# Side-chain substitutions in a nanobody against a DUF1476 protein

The target is a DUF1476 domain-containing protein from Alphaproteobacteria.

Target sequence: MTTFDKREEGFERKFALDEEQKFKAEARRSKLLGLWVADKLGLSGDAAAAYAKEVVVADLEEAGDADVVRKVTKDLADKGITLPETELRAKMTELYAQAVQEVKAGI

Starting nanobody, numbered sequentially along the chain: QVQLQESGGGLVQAGGSLRLSCAASGSLSDIVAMDWDRQAPGKQRELVATILINGKTNYADSVKGRFTISRDNAKNTVYLQMNSLKPEDTAVYYCNALSMTEDGDLGFYWGQGTQVTVSS

Computed backbone of the complex, before any changes:
């Protein structure tokens, strides 16, 4: 409902997040995912950061996370790495929880 | 350190046009997304349009075909061309930006808003 809100809502614990914090957590989750995937792709330093930016951009392209899932799955497959969607989505849930904690801590 | 400044709002009759501008100051070379949202009196703030660093755009259904978002990267400025305005487009329009530095640091920026009033 607010700016950059993708409305991708899985079941959430009762976090008292306003809409700005939700947006920040979603963007941060995609950054964290991008870094995690970059490591699997053998990227480091500036290349890992650039990849994470691509994942953040993919998350913003349309509502939901389908573009992110598609991008990450393809990029890993191009390197011969198979990551099942169920494992990817479990990781995304884990990283979202981490992102929420980081947003609340002001980092 | 980065500030967003909206301009171009005002009073216009239904069927008219306005062009909003959102100029960014400071170092926004790493902007990955800029958007416009709006808030009418008594209503929730809603996304109007988004433009991404890769040039892709998205629009709310209520404005699709009437509004166009565009970006001038040299000036770090985003525009919202609003055509065929309706009274229900009356709102404060806000510009927002998301940046991501080469080190991966995220930046979130919010403008102060510009009033658009569409009279019957």
């Amino acid at each position: 409902m607010t700016t950059f809100d993708k409305r991708e809502e899985g079941f959430e614990r009762k976090f008292a997040l306003d809409e700005e914090q939700k947006f920040k957590a979603e963007a941060r989750r995609s950054k964290l995912l991008g870094l995690w995937v970059a490591d699997k792709l053998g990227l480091s330093g500036d290349a890992a950061a650039a990849y994470a930016k691509e994942v953040v951009v993919a998350d913003l392209e349309e509502a939901g996370d389908a573009d992110v899932v598609r991008k990450v799955t393809k990029d890993l497959a191009d390197k011969g790495i198979t990551l099942p969607e169920t494992e990817l989505r479990a990781k995304m849930t884990e990283l979202y929880a981490q992102a929420v904690q980081e947003v609340k801590a002001g980092i | 350190q980065v500030q967003l400044q909206e301009s171009g709002g005002g009073l216009v009759q239904a069927g008219g046009s306005l062009r909003l501008s959102c100029a960014a100051s400071g170092s926004l070379s790493d902007i990955v997304a800029m958007d416009w949202d709006r808030q009418a009196p008594g209503k929730q703030r809603e996304l109007v349009a988004t433009i991404l660093i890769n040039g892709k755009t998205n629009y709310a259904d209520s404005v699709k075909g009437r509004f166009t978002i565009s970006r001038d990267n040299a000036k770090n400025t985003v525009y919202l061309q609003m055509n065929s305005l309706k009274p229900e487009d009356t709102a404060v329009y806000y510009c927002n930006a998301l940046s991501m530095t080469e080190d991966g640091d995220l930046g979130f920026y919010w403008g102060q808003g510009t009033q658009v009033t569409v009279s019957s």

Every structure and every effect on binding described here is a computational prediction, with nothing measured experimentally.

## 1. Methionine 100 to isoleucine

Changing methionine 100 to isoleucine in CDR3 makes predicted affinity fall sharply. Met100 lies against target Lys31, Ala52, Lys53 and Val56, with a backbone hydrogen bond to Lys53. The mutant cannot be placed reliably on the target, perhaps because a shorter, branched side chain cannot follow methionine's flexible path between these helical residues.

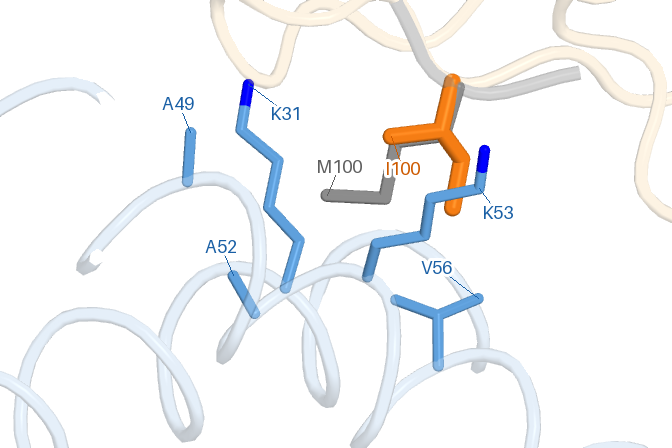
Methionine 100 (gray) to isoleucine (orange), with target Lys31, Ala52, Lys53 and Val56 in blue. Only one of the repeated predictions is pictured each time, with dashes for its possible hydrogen bonds; the text goes by what most predictions agree on, which may be fewer bonds.

## 2. Leucine 106 to arginine

The CDR3 mutant leucine 106 to arginine is predicted to bind far worse. Leu106 rests on target Ala27, Arg28 and Lys31, whereas the mutant has no dependable binding pose. Arginine would bring positive charge beside two basic residues, so repulsion may compound the loss of nonpolar packing.

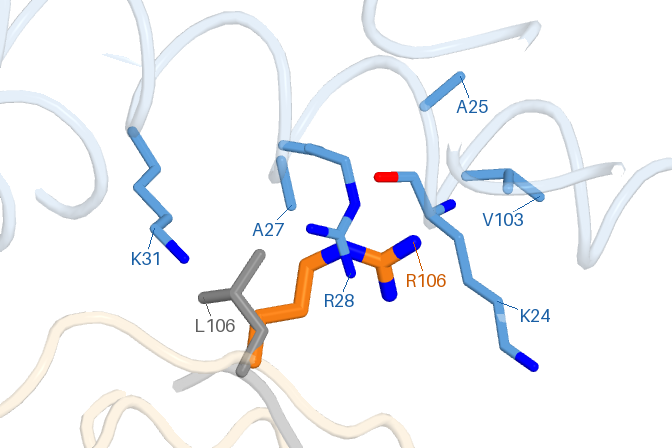
Leucine 106 to arginine, overlaid on the earlier pose, with target Ala27, Arg28 and Lys31.

## 3. Aspartate 105 to asparagine

Changing aspartate 105 to asparagine in CDR3 leaves predicted affinity about the same, and aspartate stays. Both side chains only graze target Lys31, which suggests that the negative charge contributes little here.

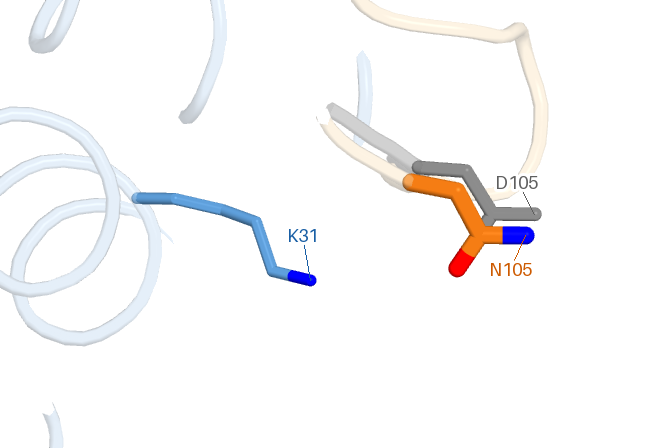
Aspartate 105 to asparagine, beside target Lys31.

## 4. Asparagine 96 to aspartate and aspartate 105 to threonine

Together, asparagine 96 to aspartate and aspartate 105 to threonine in CDR3 have a negative predicted effect. Position 96 loses its faint contact with target Phe4, while position 105 still brushes target Lys31. The nanobody shifts, bringing its Leu98 against target Ala27 and breaking the salt bridge from its Asp30 to target Lys53. Neither substitution can be blamed individually.

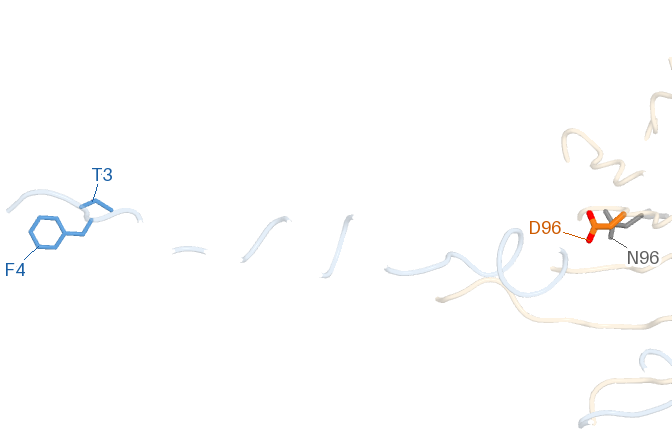
Asparagine 96 to aspartate, with target Thr3 and Phe4.

## 5. Leucine 52 to tryptophan and leucine 98 to aspartate

The mutant combining leucine 52 to tryptophan in CDR2 with leucine 98 to aspartate in CDR3 scores far below the starting design. Leu52 touches target Leu60 and Glu61, and Leu98 touches target Phe23, but the mutant yields no trustworthy pose. Crowding by tryptophan, a charge against an aromatic ring, or both could be responsible.

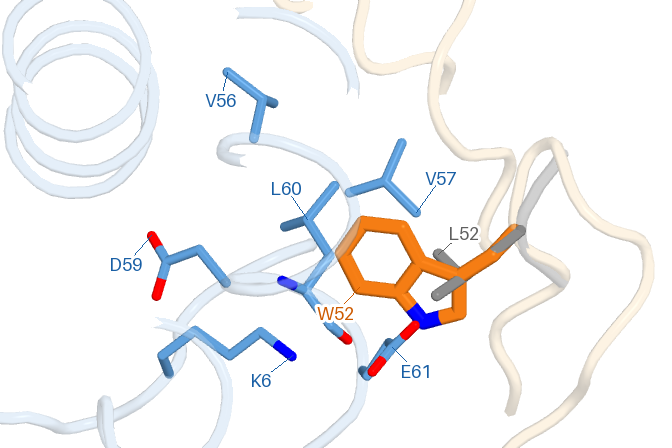
Leucine 52 to tryptophan, overlaid on the earlier pose, with target Val57, Leu60 and Glu61.

## 6. Leucine 106 to asparagine

Predicted affinity falls steeply on changing leucine 106 to asparagine. Leucine's fit against target Ala27, Arg28 and Lys31 gives way to an uncertain pose. Since neutral asparagine fails as arginine does, the likely common cause is the loss of a hydrophobic partner for the alanine and the hydrocarbon stems of the basic residues.

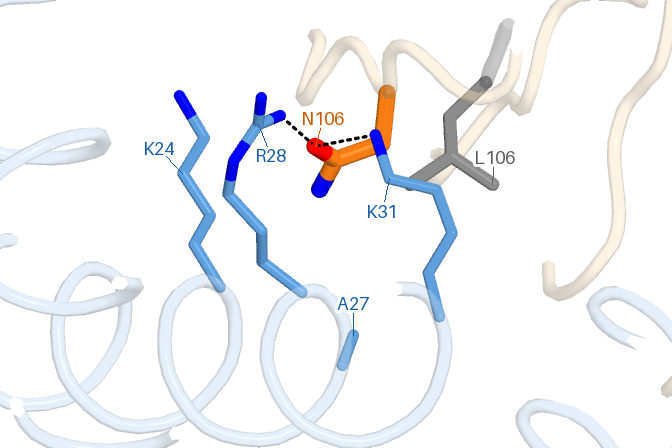
Leucine 106 to asparagine, with target Lys24, Ala27, Arg28 and Lys31.

## 7. Leucine 52 to valine

With leucine 52 to valine in CDR2, predicted affinity rises, and this becomes the best design so far. Val52 keeps the contact with target Leu60 but, in this model, gives up target Glu61. Binder Leu98 now reaches target Ala27 and Leu60, and framework Trp110 reaches target Lys24, although binder Asp30 loses its salt bridge. The smaller side chain may let neighboring parts of the nanobody settle closer.

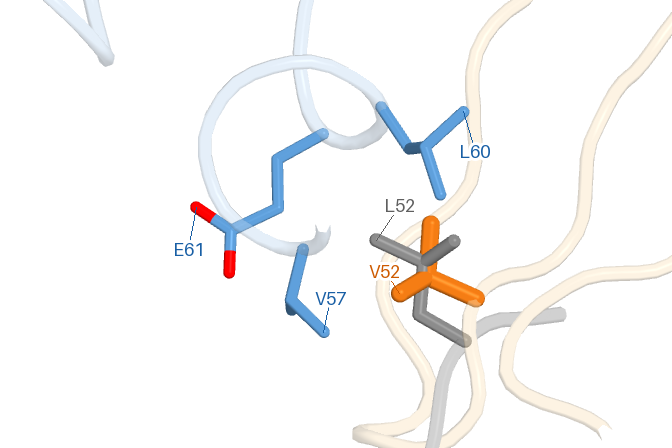
Leucine 52 to valine, with target Val57, Leu60 and Glu61.

## 8. Asparagine 54 to threonine

Adding asparagine 54 to threonine in CDR2 has a positive predicted effect, and it is carried forward with Val52. Both side chains hydrogen-bond to target Glu61. Elsewhere, binder Arg45 meets target Glu19, and binder Lys56 loses a salt bridge to target Glu61. The less flexible threonine may hold its hydrogen bond at lower cost, though the contacts do not clearly explain the gain.

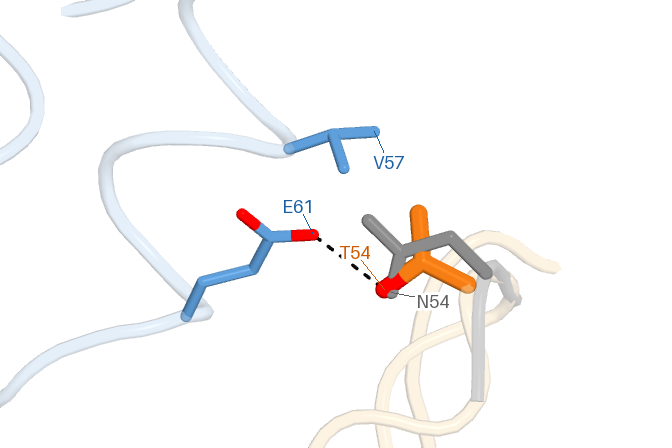
Asparagine 54 to threonine, with target Val57 and Glu61.

## 9. Methionine 100 to leucine

The mutant methionine 100 to leucine scores far below the best design so far. Leucine retains target Lys53 and Val56 but misses Lys31 and Ala52. Binder Leu106 also parts from target Lys31, and binder Trp110 from target Lys24. Taken with isoleucine, this suggests that hydrophobicity is insufficient and that the site favors a long, unbranched chain.

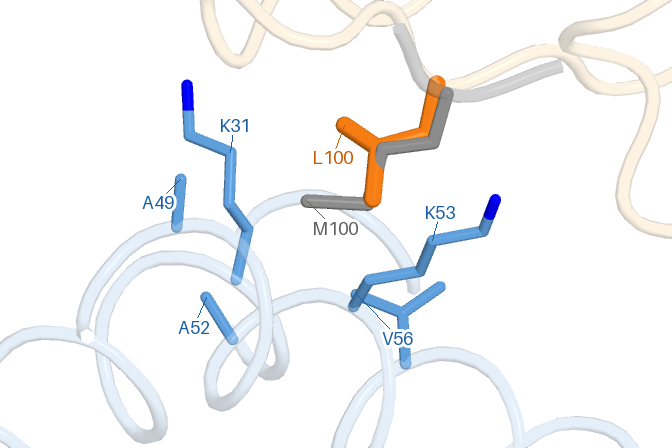
Methionine 100 to leucine, with target Lys31, Ala52, Lys53 and Val56.

## 10. Valine 52 to leucine

Reverting valine 52 to leucine, now alongside Thr54, has a strongly negative predicted effect. In this background both residues touch target Leu60 and Glu61, so the differences lie elsewhere. Binder Thr54 loses its hydrogen bond to target Glu61, while binder Leu98 and Trp110 lose target Leu60 and Lys24, respectively. This supports the idea that extra bulk at position 52 props the interface apart.

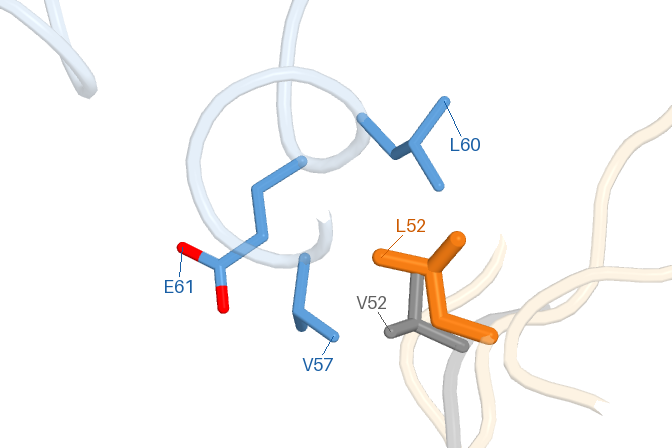
Valine 52 to leucine, with target Val57, Leu60 and Glu61.

## 11. Aspartate 105 to tryptophan

With aspartate 105 to tryptophan, the nanobody is predicted to bind much worse. Aspartate skims target Lys31, while tryptophan finds no stable partner. The pose moves, separating binder Arg45 from target Glu19 and binder Leu98 from target Ala27. A large ring may disturb CDR3 even from a position that makes little contact itself.

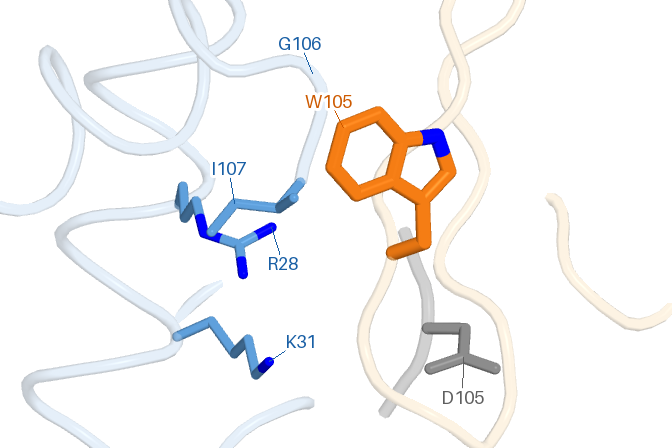
Aspartate 105 to tryptophan, with target Arg28, Lys31, Gly106 and Ile107.

## 12. Asparagine 58 to phenylalanine

Changing asparagine 58 to phenylalanine in CDR2 causes a large fall in predicted affinity. Asn58 hydrogen-bonds to the backbone of target Leu60 and Glu61 and leans on Glu62. Phenylalanine touches target Ala63 instead, and binder Trp110 loses target Lys24. A bulky nonpolar ring probably suits this helix end, with its exposed backbone groups, less well than a small amide.

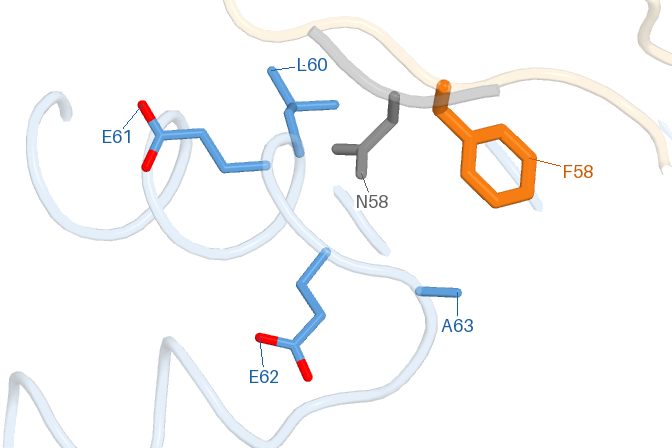
Asparagine 58 to phenylalanine, with target Leu60, Glu61, Glu62 and Ala63.

## 13. Glutamate 102 to serine and aspartate 103 to serine

The CDR3 mutant combining glutamate 102 to serine and aspartate 103 to serine scores above the best design so far and replaces it. Previously, Glu102 grazes target Ala49, and Asp103 sits near the like charge of target Asp46. Both serines make only light contact with target Ala49, Ser102 also brushes target Asp46, and binder Met100 regains its backbone hydrogen bond to target Lys53. Relief of repulsion is a plausible explanation, but neither substitution is tested alone.

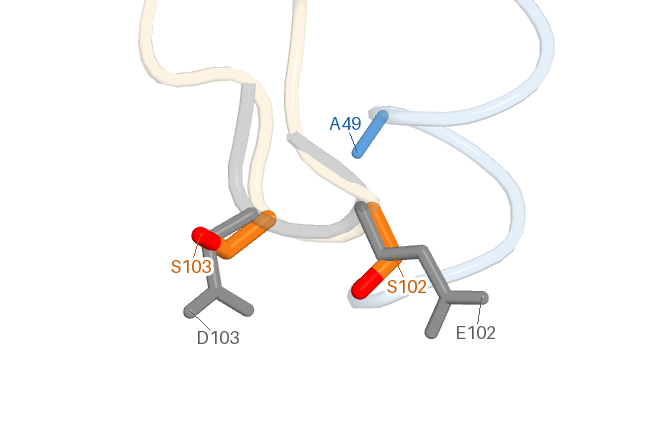
Glutamate 102 to serine and aspartate 103 to serine, with target Ala49.

## 14. Leucine 98 to tyrosine

The predicted effect of leucine 98 to tyrosine is strongly negative. Leucine nestles among target Phe23, Ala27 and Leu60, and tyrosine loses Ala27 as the nanobody moves. New contacts form with target Glu12, Phe15 and Glu20, but binder Asn58, Met100 and Leu106 lose their links to target Leu60, Ala52 and Lys31, respectively. The ring seems too large for this hydrophobic patch.

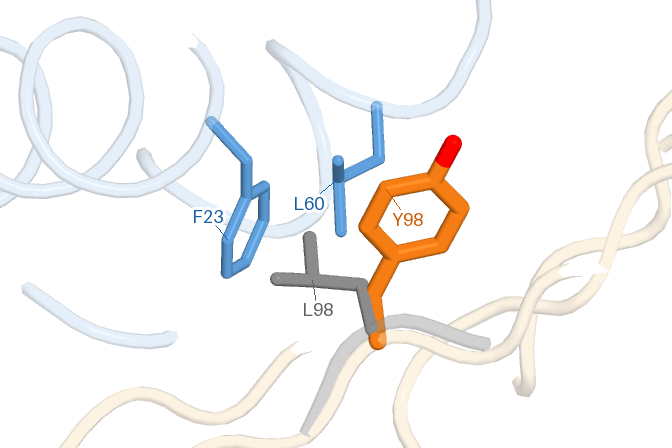
Leucine 98 to tyrosine, with the earlier binder overlaid on the new pose beside target Phe23 and Leu60.

## 15. Serine 102 to threonine

The mutant serine 102 to threonine scores about level with the best design so far, so serine is retained. Either residue lightly touches target Asp46 and Ala49. Binder Asn58 loses its hydrogen bonds to the target backbone without an evident penalty, so those bonds alone may not explain the result with Phe58.

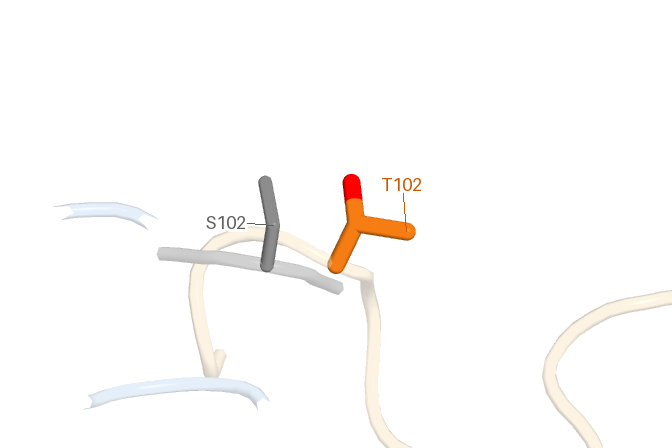
Serine 102 to threonine, with no target residue near enough to be drawn.

## 16. Serine 103 to threonine and phenylalanine 108 to valine

Pairing serine 103 to threonine with phenylalanine 108 to valine in CDR3 makes predicted affinity fall greatly. Position 103 keeps its marginal contact with target Ala49. Phe108 covers target Phe23, Lys24 and Ala27, whereas valine stops short of Ala27. Losing the broad ring may matter, although an effect of the threonine cannot be excluded.

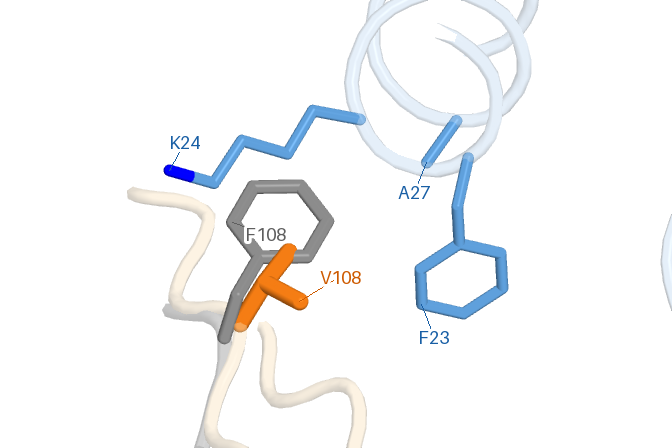
Phenylalanine 108 to valine, with target Phe23, Lys24 and Ala27.

## 17. Leucine 106 to tyrosine and phenylalanine 108 to isoleucine

The mutant carrying leucine 106 to tyrosine and phenylalanine 108 to isoleucine is predicted to bind far worse. Tyr106 keeps target Arg28 and hydrogen-bonds to the backbone of target Lys24, but loses Ala27 and Lys31. Ile108 retains only target Lys24. Binder Lys56 gains a hydrogen bond to the target backbone, while Asn58 loses one and Leu98 leaves target Ala27. The new polar contacts apparently cannot offset the lost packing, though each substitution's share is unknown.

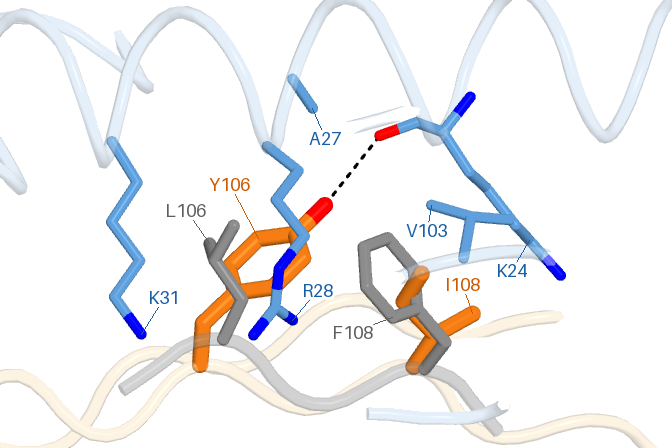
Leucine 106 to tyrosine and phenylalanine 108 to isoleucine, with the earlier binder overlaid on the new pose beside target Lys24, Ala27, Arg28 and Lys31.

## The final design

The best design overall is mutant 13, which carries Val52, Thr54, Ser102 and Ser103. It has a confidently modelled interface and is predicted to bind far better than the starting nanobody.

Final sequence: QVQLQESGGGLVQAGGSLRLSCAASGSLSDIVAMDWDRQAPGKQRELVATIVITGKTNYADSVKGRFTISRDNAKNTVYLQMNSLKPEDTAVYYCNALSMTSSGDLGFYWGQGTQVTVSS

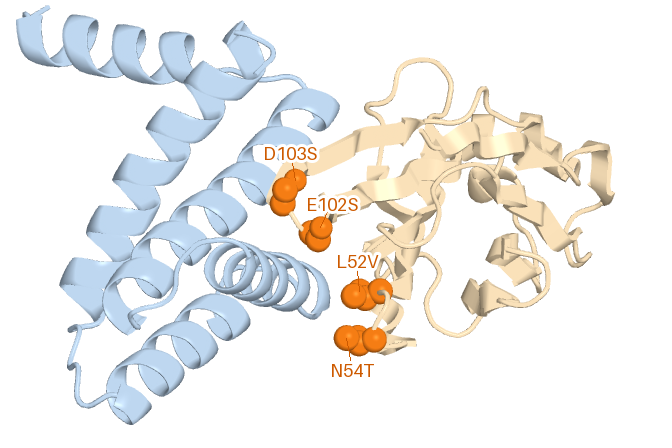
The final complex, with the target pale blue, the binder pale orange and the substituted side chains as orange spheres.

## What this target wants from a binder

The predictions favor closely fitted hydrophobic side chains in CDR3. These are leucine at 98 against target Phe23, Ala27 and Leu60, unbranched methionine at 100 between target Lys31 and Val56, and leucine at 106 against target Ala27, Arg28 and Lys31. Phenylalanine at 108 also appears worth keeping, though that evidence comes from double mutants. Binder Val32, Gly104 and Trp110 make further contacts but remain untested.

In CDR2, the predictions favor compact valine at 52 and small polar residues, threonine at 54 and asparagine at 58, around target Leu60 and Glu61. Binder Lys56 adds a salt bridge to that glutamate in the final model. Near target Asp46, small neutral residues at binder positions 102 and 103 are preferred over the acidic pair.

The predictions disfavor branching at 100, polar or charged replacements at 106, and added bulk at 52, 58, 98 or 105. Such bulk tends to cost contacts elsewhere, so each substitution is best judged across the whole interface.